Shaping a minibinder against a Vibrio acid phosphatase

A tryptophan, its broad indole ring carried on a surface loop, is the most distinctive residue of the site studied here. The target was a HAD family acid phosphatase from Vibrio, and the binder was a helical miniprotein of 80 residues. Every structure, and every gain, loss or neutral effect, was a computed estimate rather than a measurement.

Target sequence: MNKCWIFDIDKTIADNSGRESLIPRRGWSTKHFSKYNKACIHDKPIENIIELVRSLSKSGFKIILVTGRCADSESETRQWLSQYDVPFDELYMRAVNDNRNAITIKADIFARISATNQILGAFDDDPKLTIGLSRLGYSMILVTS

Starting binder: MSKEELKEYKEVKAEAKEVLQQRLDEVKEAAKKKPQFKKYVKLMEEGDKGLDKAKNVKELEKVFDKAKETYQQFSSDQLS

Co-folded model of the target and the binder:
């Protein structure tokens, strides 16, 4: 099995604070976040975490990105990653029209990854996700800013 | 209610019911395996019925946001 490290994107490697004005006032379904998510092309990089990603990739570890961003922003997400030379082997996103809680989405994705990979650890900025996923047996690392 | 207000009401109601149903289905599956989650099924079913009773967008939002809070509590308890 490939040894891998998992990284979240928003508030872990990408600073999304510059697009707060695009957060919908009422947005229960993922469709309302399309403009907000696609504006990720303008995000500033979180450089210290990106340097860690580069170091782990250079050391031969598989890098897997797992984000709550809806997959309709995949093109913009990949463009941003290329712009800042973020190395990665796989990208997992929230499926279009999947309105479940982020914990449920990421738990499903982590289970899929763990079927063919040894997950050494996962970086995420959300304290509730970090606690919840750690209780499922994953080694979680909280990123604070 | 104007034509524009009625259109918005119908669209908001349809969205709220779709999202709530998706989440309710998830909670129901969990409750089949762990009966302690049946309380969340009951509360979210009350939310679904409340959406049917809501008469305007403001009432729809209040009902849905309460169901959302229930769903968030379920998600936290599921992982504890």
């Amino acid at each position: 099995m490939n040894k891998c490290w998992i990284f979240d994107i928003d508030k872990t490697i990408a600073d999304n604070s510059g697009r707060e004005s695009l957060i919908p006032r009422r947005g229960w379904s993922t469709k309302h976040f399309s403009k907000y998510n696609k504006a990720c092309i303008h995000d500033k990089p979180i450089e210290n975490i990106i340097e860690l990603v580069r170091s782990l990739s250079k050391s031969g570890f598989k890098i897997i990105l797992v984000t709550g961003r809806c997959a309709d922003s995949e093109s913009e997400t990949r463009q941003w990653l290329s712009q800042y030379d973020v190395p990665f082997d796989e990208l997992y996103m929230r499926a279009v029209n999947d309105n479940r809680n982020a914990i449920t989405i990421k738990a499903d994705i982590f289970a899929r990854i763990s079927a063919t990979n040894q997950i050494l650890g996962a970086f995420d900025d959300d304290p509730k996700l970090t606690i919840g996923l750690s209780r499922l047996g994953y080694s979680m690392i909280l990123v604070t800013s | 209610m104007s034509k524009e207000e009625l259109k918005e009401y119908k669209e908001v109601k349809a969205e709220a019911k779709e999202v709530l149903q998706q989440r309710l289905d998830e909670v129901k599956e969990a409750a089949k395996k762990k009966p302690q989650f049946k309380k969340y099924v009951k509360l979210m079913e009350e939310g679904d019925k409340g959406l049917d009773k809501a008469k305007n967008v403001k009432e729809l939002e209040k009902v849905f946001d309460k169901a959302k809070e229930t769903y968030q509590q379920f998600s936290s308890d599921q992982l504890s």

At the start, the binder's Val12, Ala16, Glu61 and Phe64 surrounded that tryptophan, Trp28. Along the binder's first helix, Glu15, Gln22, Arg23 and Glu26 made hydrogen bonds to the target's Ser29, His32 and the stretch from Asn97 to Thr104. The third helix reached the target's Asn101 and Ile103. Each step was made on the best design so far, the working design, and compared with it; only gains were carried forward.

The first step put glutamine in place of Tyr71, on the third helix, and gave a predicted loss. Tyrosine had rested against the target's Asn101 and hydrogen-bonded to its backbone. Glutamine only grazed that residue, probably lacking both the reach and the flat surface of the ring.

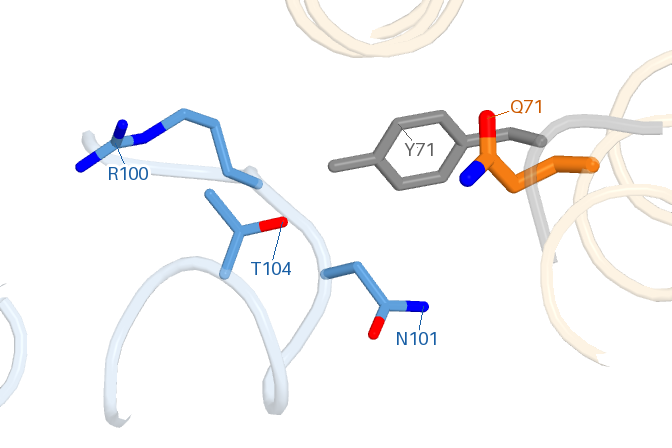
Glutamine in place of Tyr71 near target Arg100, Asn101 and Thr104, with the old side chain gray, the new one orange and target residues blue. In every panel, a dashed line is a polar contact in that particular model; the description keeps to bonds found in a majority of the models.

Isoleucine in place of Ala16, on the first helix, left the prediction about level. Both side chains lay against the target's Trp28, so the added bulk found no new partner.

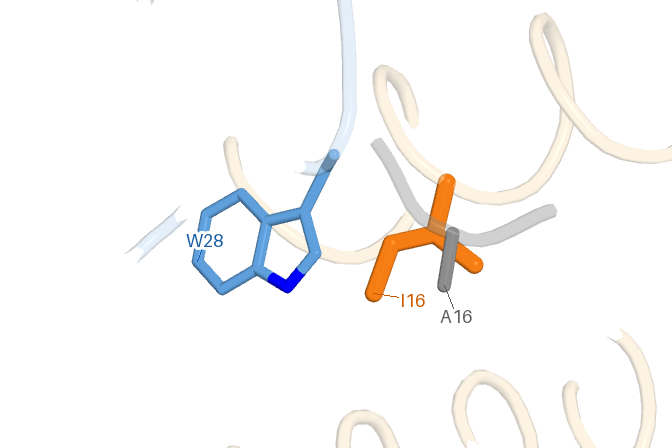
Isoleucine in place of Ala16, beside target Trp28.

Proline in place of Ala16 was also predicted to be neutral. It kept the contact with target Trp28, and the binder's Leu60 now met the ring too. Proline usually strains a helix, but no net cost appeared here.

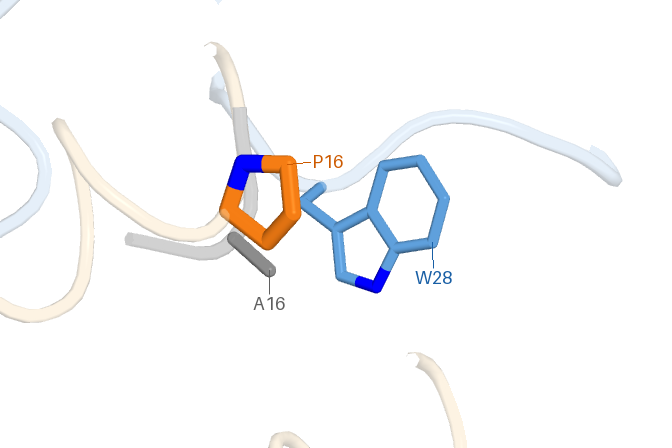
Proline in place of Ala16, beside target Trp28.

Glutamine in place of Lys68, on the third helix, brought a predicted gain and entered the working design. Neither residue held a steady contact with the target. Nearby Tyr71 gained a hydrogen bond to target Asn101, while Glu15 lost one to the backbone of target Ser29. The benefit was presumably indirect, and the contacts did not settle its cause.

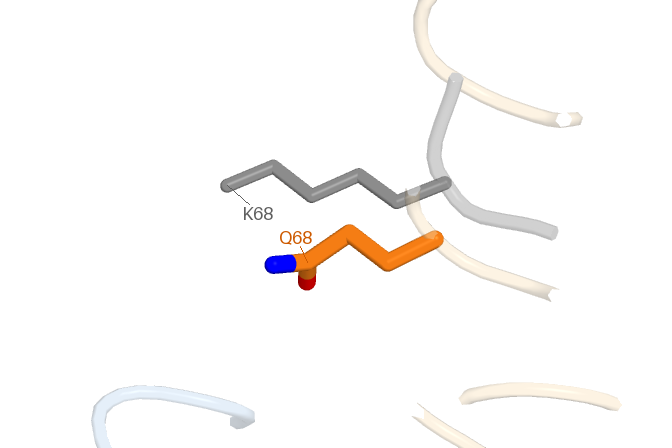
Glutamine in place of Lys68, with no target residue close enough to draw.

With asparagine in place of Glu18, on the first helix, the prediction hardly moved. Glutamate had had no lasting partner, and asparagine merely brushed the target's Asn99.

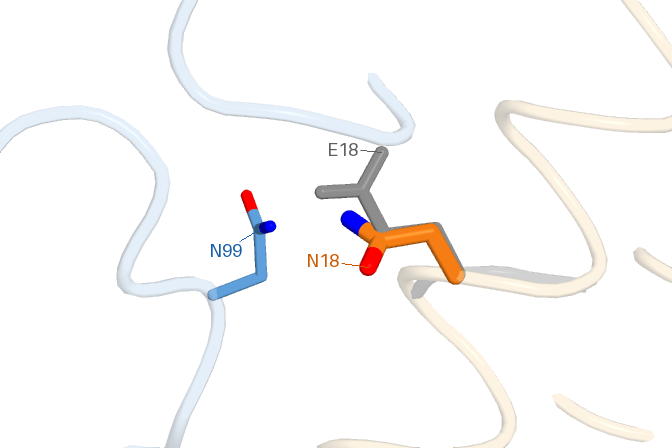
Asparagine in place of Glu18, near target Asn99.

The next step combined isoleucine in place of Glu15, leucine in place of Val19 and asparagine in place of Gln22, for a large predicted loss. The binder could no longer be placed reliably on the target. Glu15 had hydrogen-bonded to target Ser29 and His32, which isoleucine's side chain cannot do; Val19 had fitted against Ser29 and Asn99; and Gln22 had bonded to the Asn97 loop. The blame could not be divided from this variant alone.

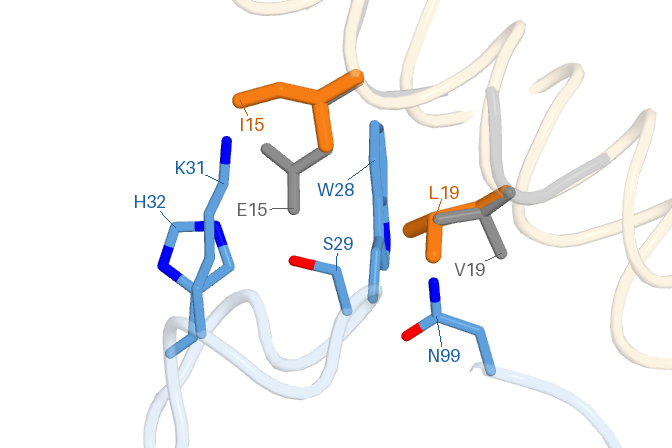
Isoleucine in place of Glu15 and leucine in place of Val19, laid onto the earlier pose beside target Trp28, Ser29, Lys31, His32 and Asn99.

Asparagine in place of Gln22, taken alone, produced a large predicted loss. Glutamine had hydrogen-bonded to the target's Asn97 and Asn99 while lying along Asp98, Asn99 and Arg100. Asparagine kept only the bonds to Asn99. It offers the same amide on a chain one carbon shorter, which suggests that reach was what mattered.

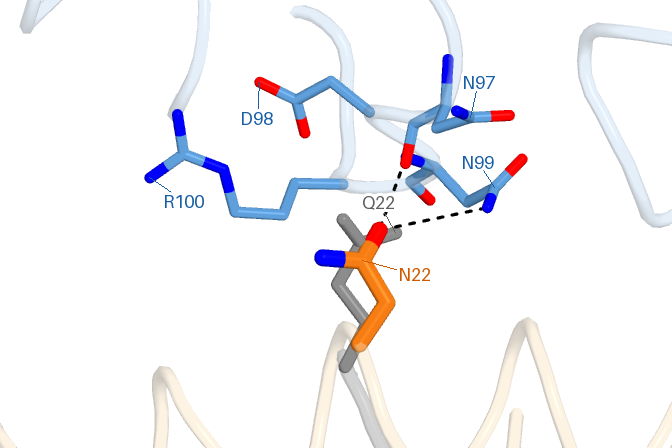
Asparagine in place of Gln22, against target Asn97, Asp98, Asn99 and Arg100.

Isoleucine in place of Phe64, on the third helix, made little predicted difference. It lay against the target's Trp28 as phenylalanine had, so an aliphatic surface apparently served about as well as an aromatic one.

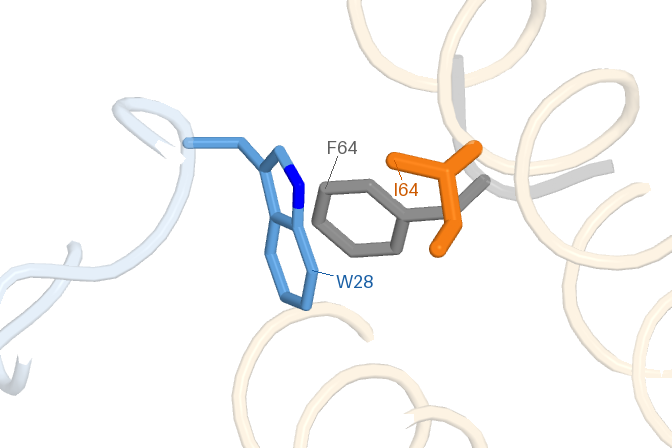
Isoleucine in place of Phe64, beside target Trp28.

Tryptophan in place of Ser75, further along that helix, yielded a predicted gain and was kept. Serine had hydrogen-bonded to the target's Asn101; the indole instead covered both Asn101 and Ile103. The binder's Glu26 and Gln78 also gained hydrogen bonds, to the backbone of target Asn101 and to Arg135 respectively. Burying the nonpolar Ile103 under a broad ring probably outweighed the lost serine bond.

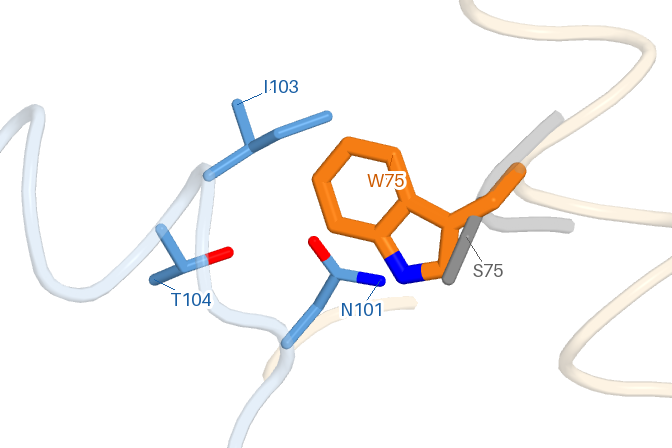
Tryptophan in place of Ser75, near target Asn101, Ile103 and Thr104.

Methionine in place of the new Trp75 led to a large predicted loss. It still touched target Asn101 and Ile103, but those new bonds from Glu26 and Gln78 disappeared. Being hydrophobic was apparently not enough: the rigid ring may have steadied its surroundings in a way that a flexible chain could not.

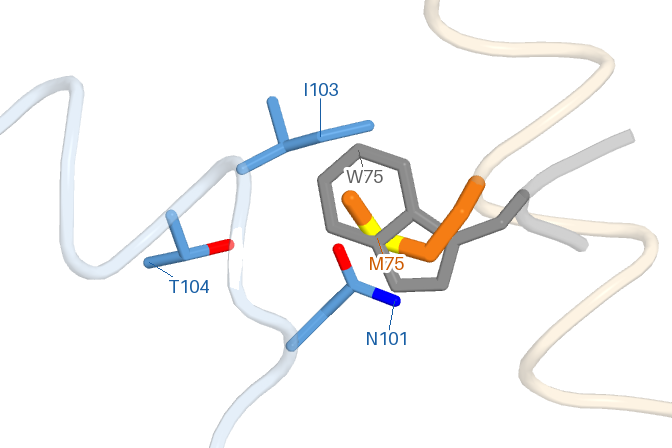
Methionine in place of Trp75, near target Asn101, Ile103 and Thr104.

Lysine in place of Arg23, arginine in place of Glu26 and threonine in place of Phe64 together caused a large predicted loss, leaving no dependable model of the complex. Arg23 had bonded to the backbone of target Asn99, and Phe64 had lain against Trp28. Glu26 had sat against target Arg100 and bonded to Asn101 and Thr104. Reversing its charge beside an arginine was a plausible cause, though this step did not isolate it.

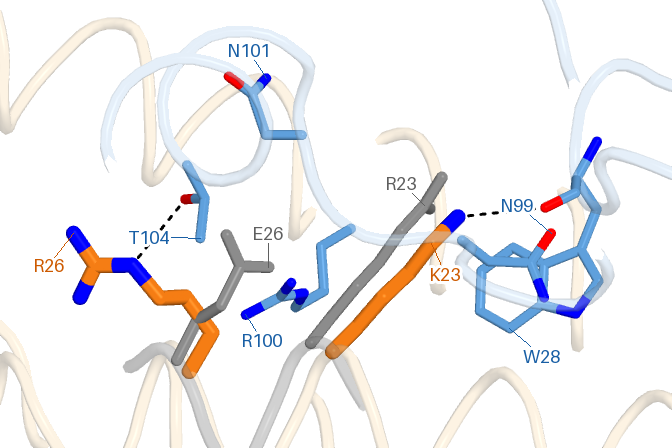
Arginine in place of Glu26 and lysine in place of Arg23, with target Trp28, Asn99, Arg100, Asn101 and Thr104.

Aspartate in place of Glu15, glutamine in place of Arg23 and alanine in place of Ser80 were jointly neutral in the prediction. The shorter acid preserved the hydrogen bonds to target Ser29 and His32 and added one to the Trp28 backbone. Glutamine gave up the bond to target Asn99. Residue 80, at the binder's tip, bonded to target Arg135 through its backbone, which alanine did equally.

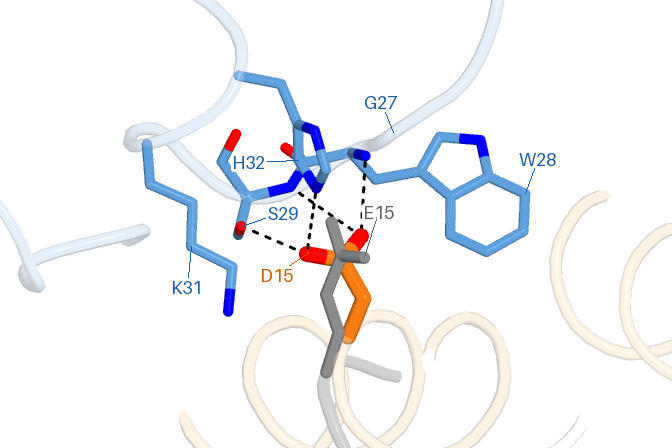
Aspartate in place of Glu15, near target Gly27, Trp28, Ser29, Lys31 and His32.

Lysine in place of the binder's Glu26 resulted in a large predicted loss. The contacts with target Arg100, Asn101 and Thr104 gave way to a faint touch on Asn97. The whole binder shifted, and Glu15 lost its hold on target Ser29. Lysine cannot accept hydrogen bonds as a carboxylate does, and Arg100 may also have repelled it.

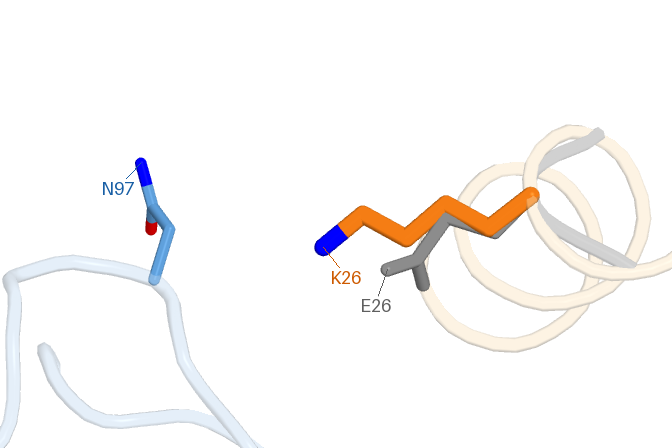
Lysine in place of Glu26 near target Asn97, with the old binder laid onto the new pose.

Tyrosine in place of Glu15, leucine in place of Glu26 and tyrosine in place of Val57 added up to a large predicted loss. No convincing bound arrangement emerged. Val57 had only skirted the target's Arg26, whereas the glutamates had bonded to separate parts of the site. Removing both carboxylates probably mattered, although crowding by the new rings could not be excluded.

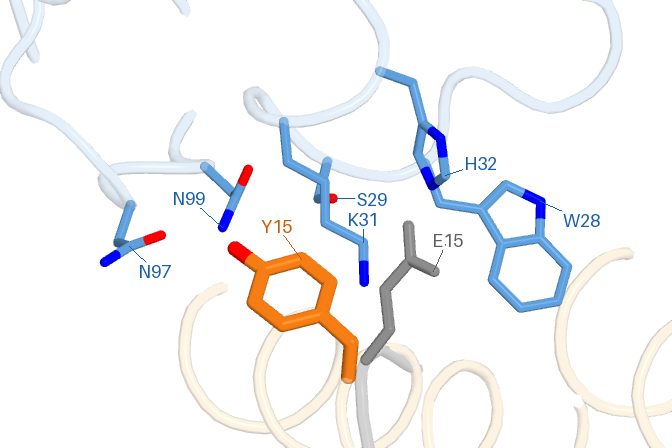
Tyrosine in place of Glu15, laid onto the earlier pose near target Trp28, Ser29, Lys31, His32, Asn97 and Asn99.

Asparagine in place of Glu18, leucine in place of Gln78 and arginine in place of Ser80 gave a predicted gain, and all three joined the working design. Asn18 hydrogen-bonded to the target's Asn97, which glutamate had scarcely reached. Residues 78 and 80 kept their backbone bonds to target Arg135. Since Asn18 alone had been neutral in an earlier design, no single substitution could take the credit.

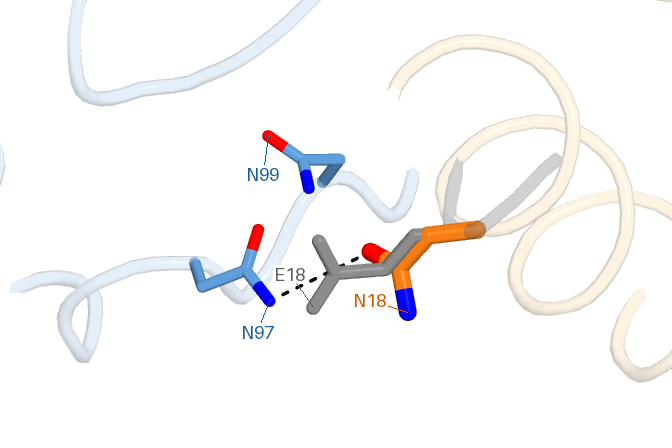
Asparagine in place of Glu18, near target Asn97 and Asn99.

A step with tyrosine in place of Leu60, asparagine in place of Phe64 and glutamine in place of Tyr71 ended in a large predicted loss. Tyr60 reached the target's Arg26, but polar Asn64 made only glancing contact with Trp28, and Gln71 lost the bond to the Asn101 backbone. The binder's Val12 and Glu15 also left Trp28. Uncovering that ring probably compounded the cost seen earlier for Gln71.

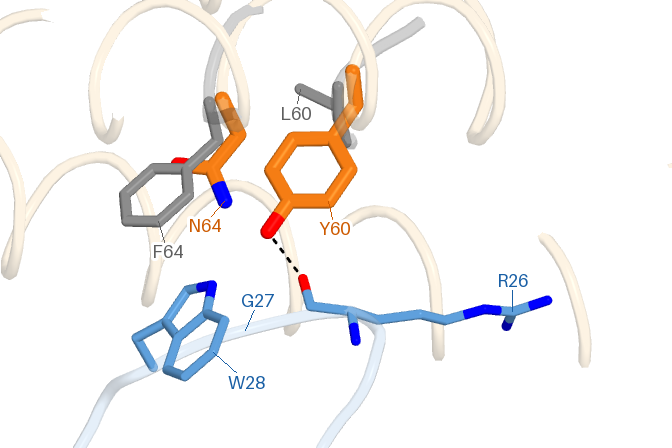
Tyrosine in place of Leu60 and asparagine in place of Phe64 near target Arg26, Gly27 and Trp28, with the old binder laid onto the new pose.

Glutamine in place of Arg23, now by itself, had no clear predicted effect. The hydrogen bond to the backbone of target Asn99 vanished without replacement, suggesting that it had contributed little.

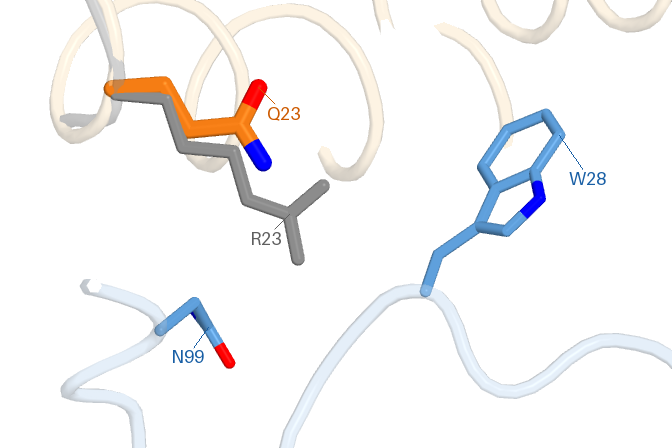
Glutamine in place of Arg23, near target Trp28 and Asn99.

Isoleucine in place of Phe64, repeated on the newer working design, again came out about even in the prediction. It kept the contact with target Trp28. The binder's Glu8 gained a salt bridge to target Arg26 while Asn18 lost its bond to Asn97, changes that may have offset each other.

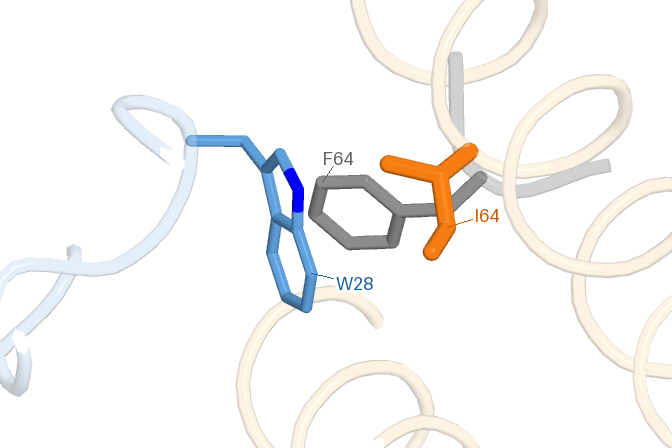
Isoleucine in place of Phe64, beside target Trp28.

Leucine in place of Ala16 gave neither a predicted gain nor a loss. Like the other nonpolar residues tried there, it rested against the target's Trp28 without evident advantage.

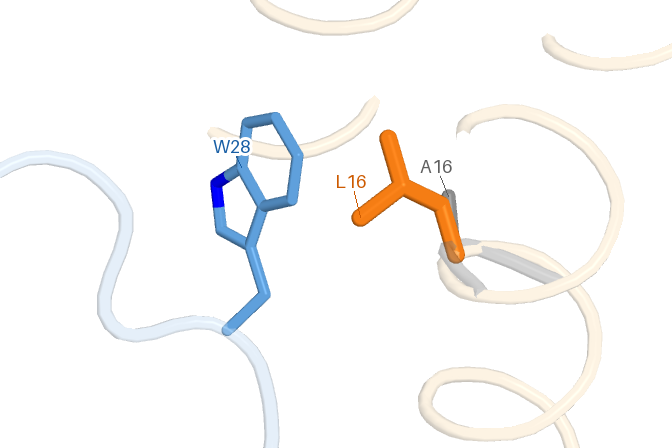
Leucine in place of Ala16, beside target Trp28.

The best design overall therefore carried Asn18, Gln68, Trp75, Leu78 and Arg80. It showed a large predicted gain over the start, with a confidently modelled interface.

Final binder: MSKEELKEYKEVKAEAKNVLQQRLDEVKEAAKKKPQFKKYVKLMEEGDKGLDKAKNVKELEKVFDKAQETYQQFWSDLLR

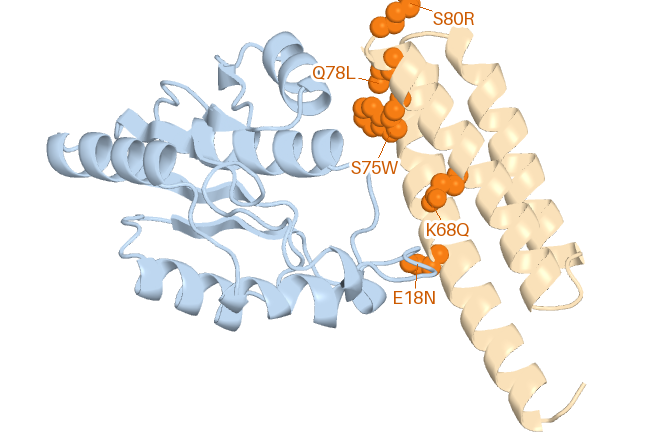
The final complex, with the target pale blue, the binder pale orange and the side chains that differ from the start as orange spheres.

The predictions favored a binder that met the target's Trp28 with nonpolar side chains and the surrounding polar groups with well-placed hydrogen bonds. Around that ring the fit was forgiving: binder position 16 accepted alanine, proline, isoleucine or leucine, and position 64 accepted phenylalanine or isoleucine. Polar residues at 64 appeared only in losing combinations. An acid at 15, facing target Ser29 and His32, seemed desirable, though it was never changed alone.

The target's stretch from Asn97 to Thr104 was more exacting. It favored glutamine at binder position 22 for reach, glutamate at 26 beside Arg100 and Thr104, tyrosine at 71 against Asn101, and tryptophan at 75 over Asn101 and Ile103. Away from direct contact, glutamine was preferred to lysine at 68. The changes to avoid, by these predictions, were shortening the amide at 22, placing a positive charge at 26, and exchanging the ring at 71 or 75 for a flexible chain.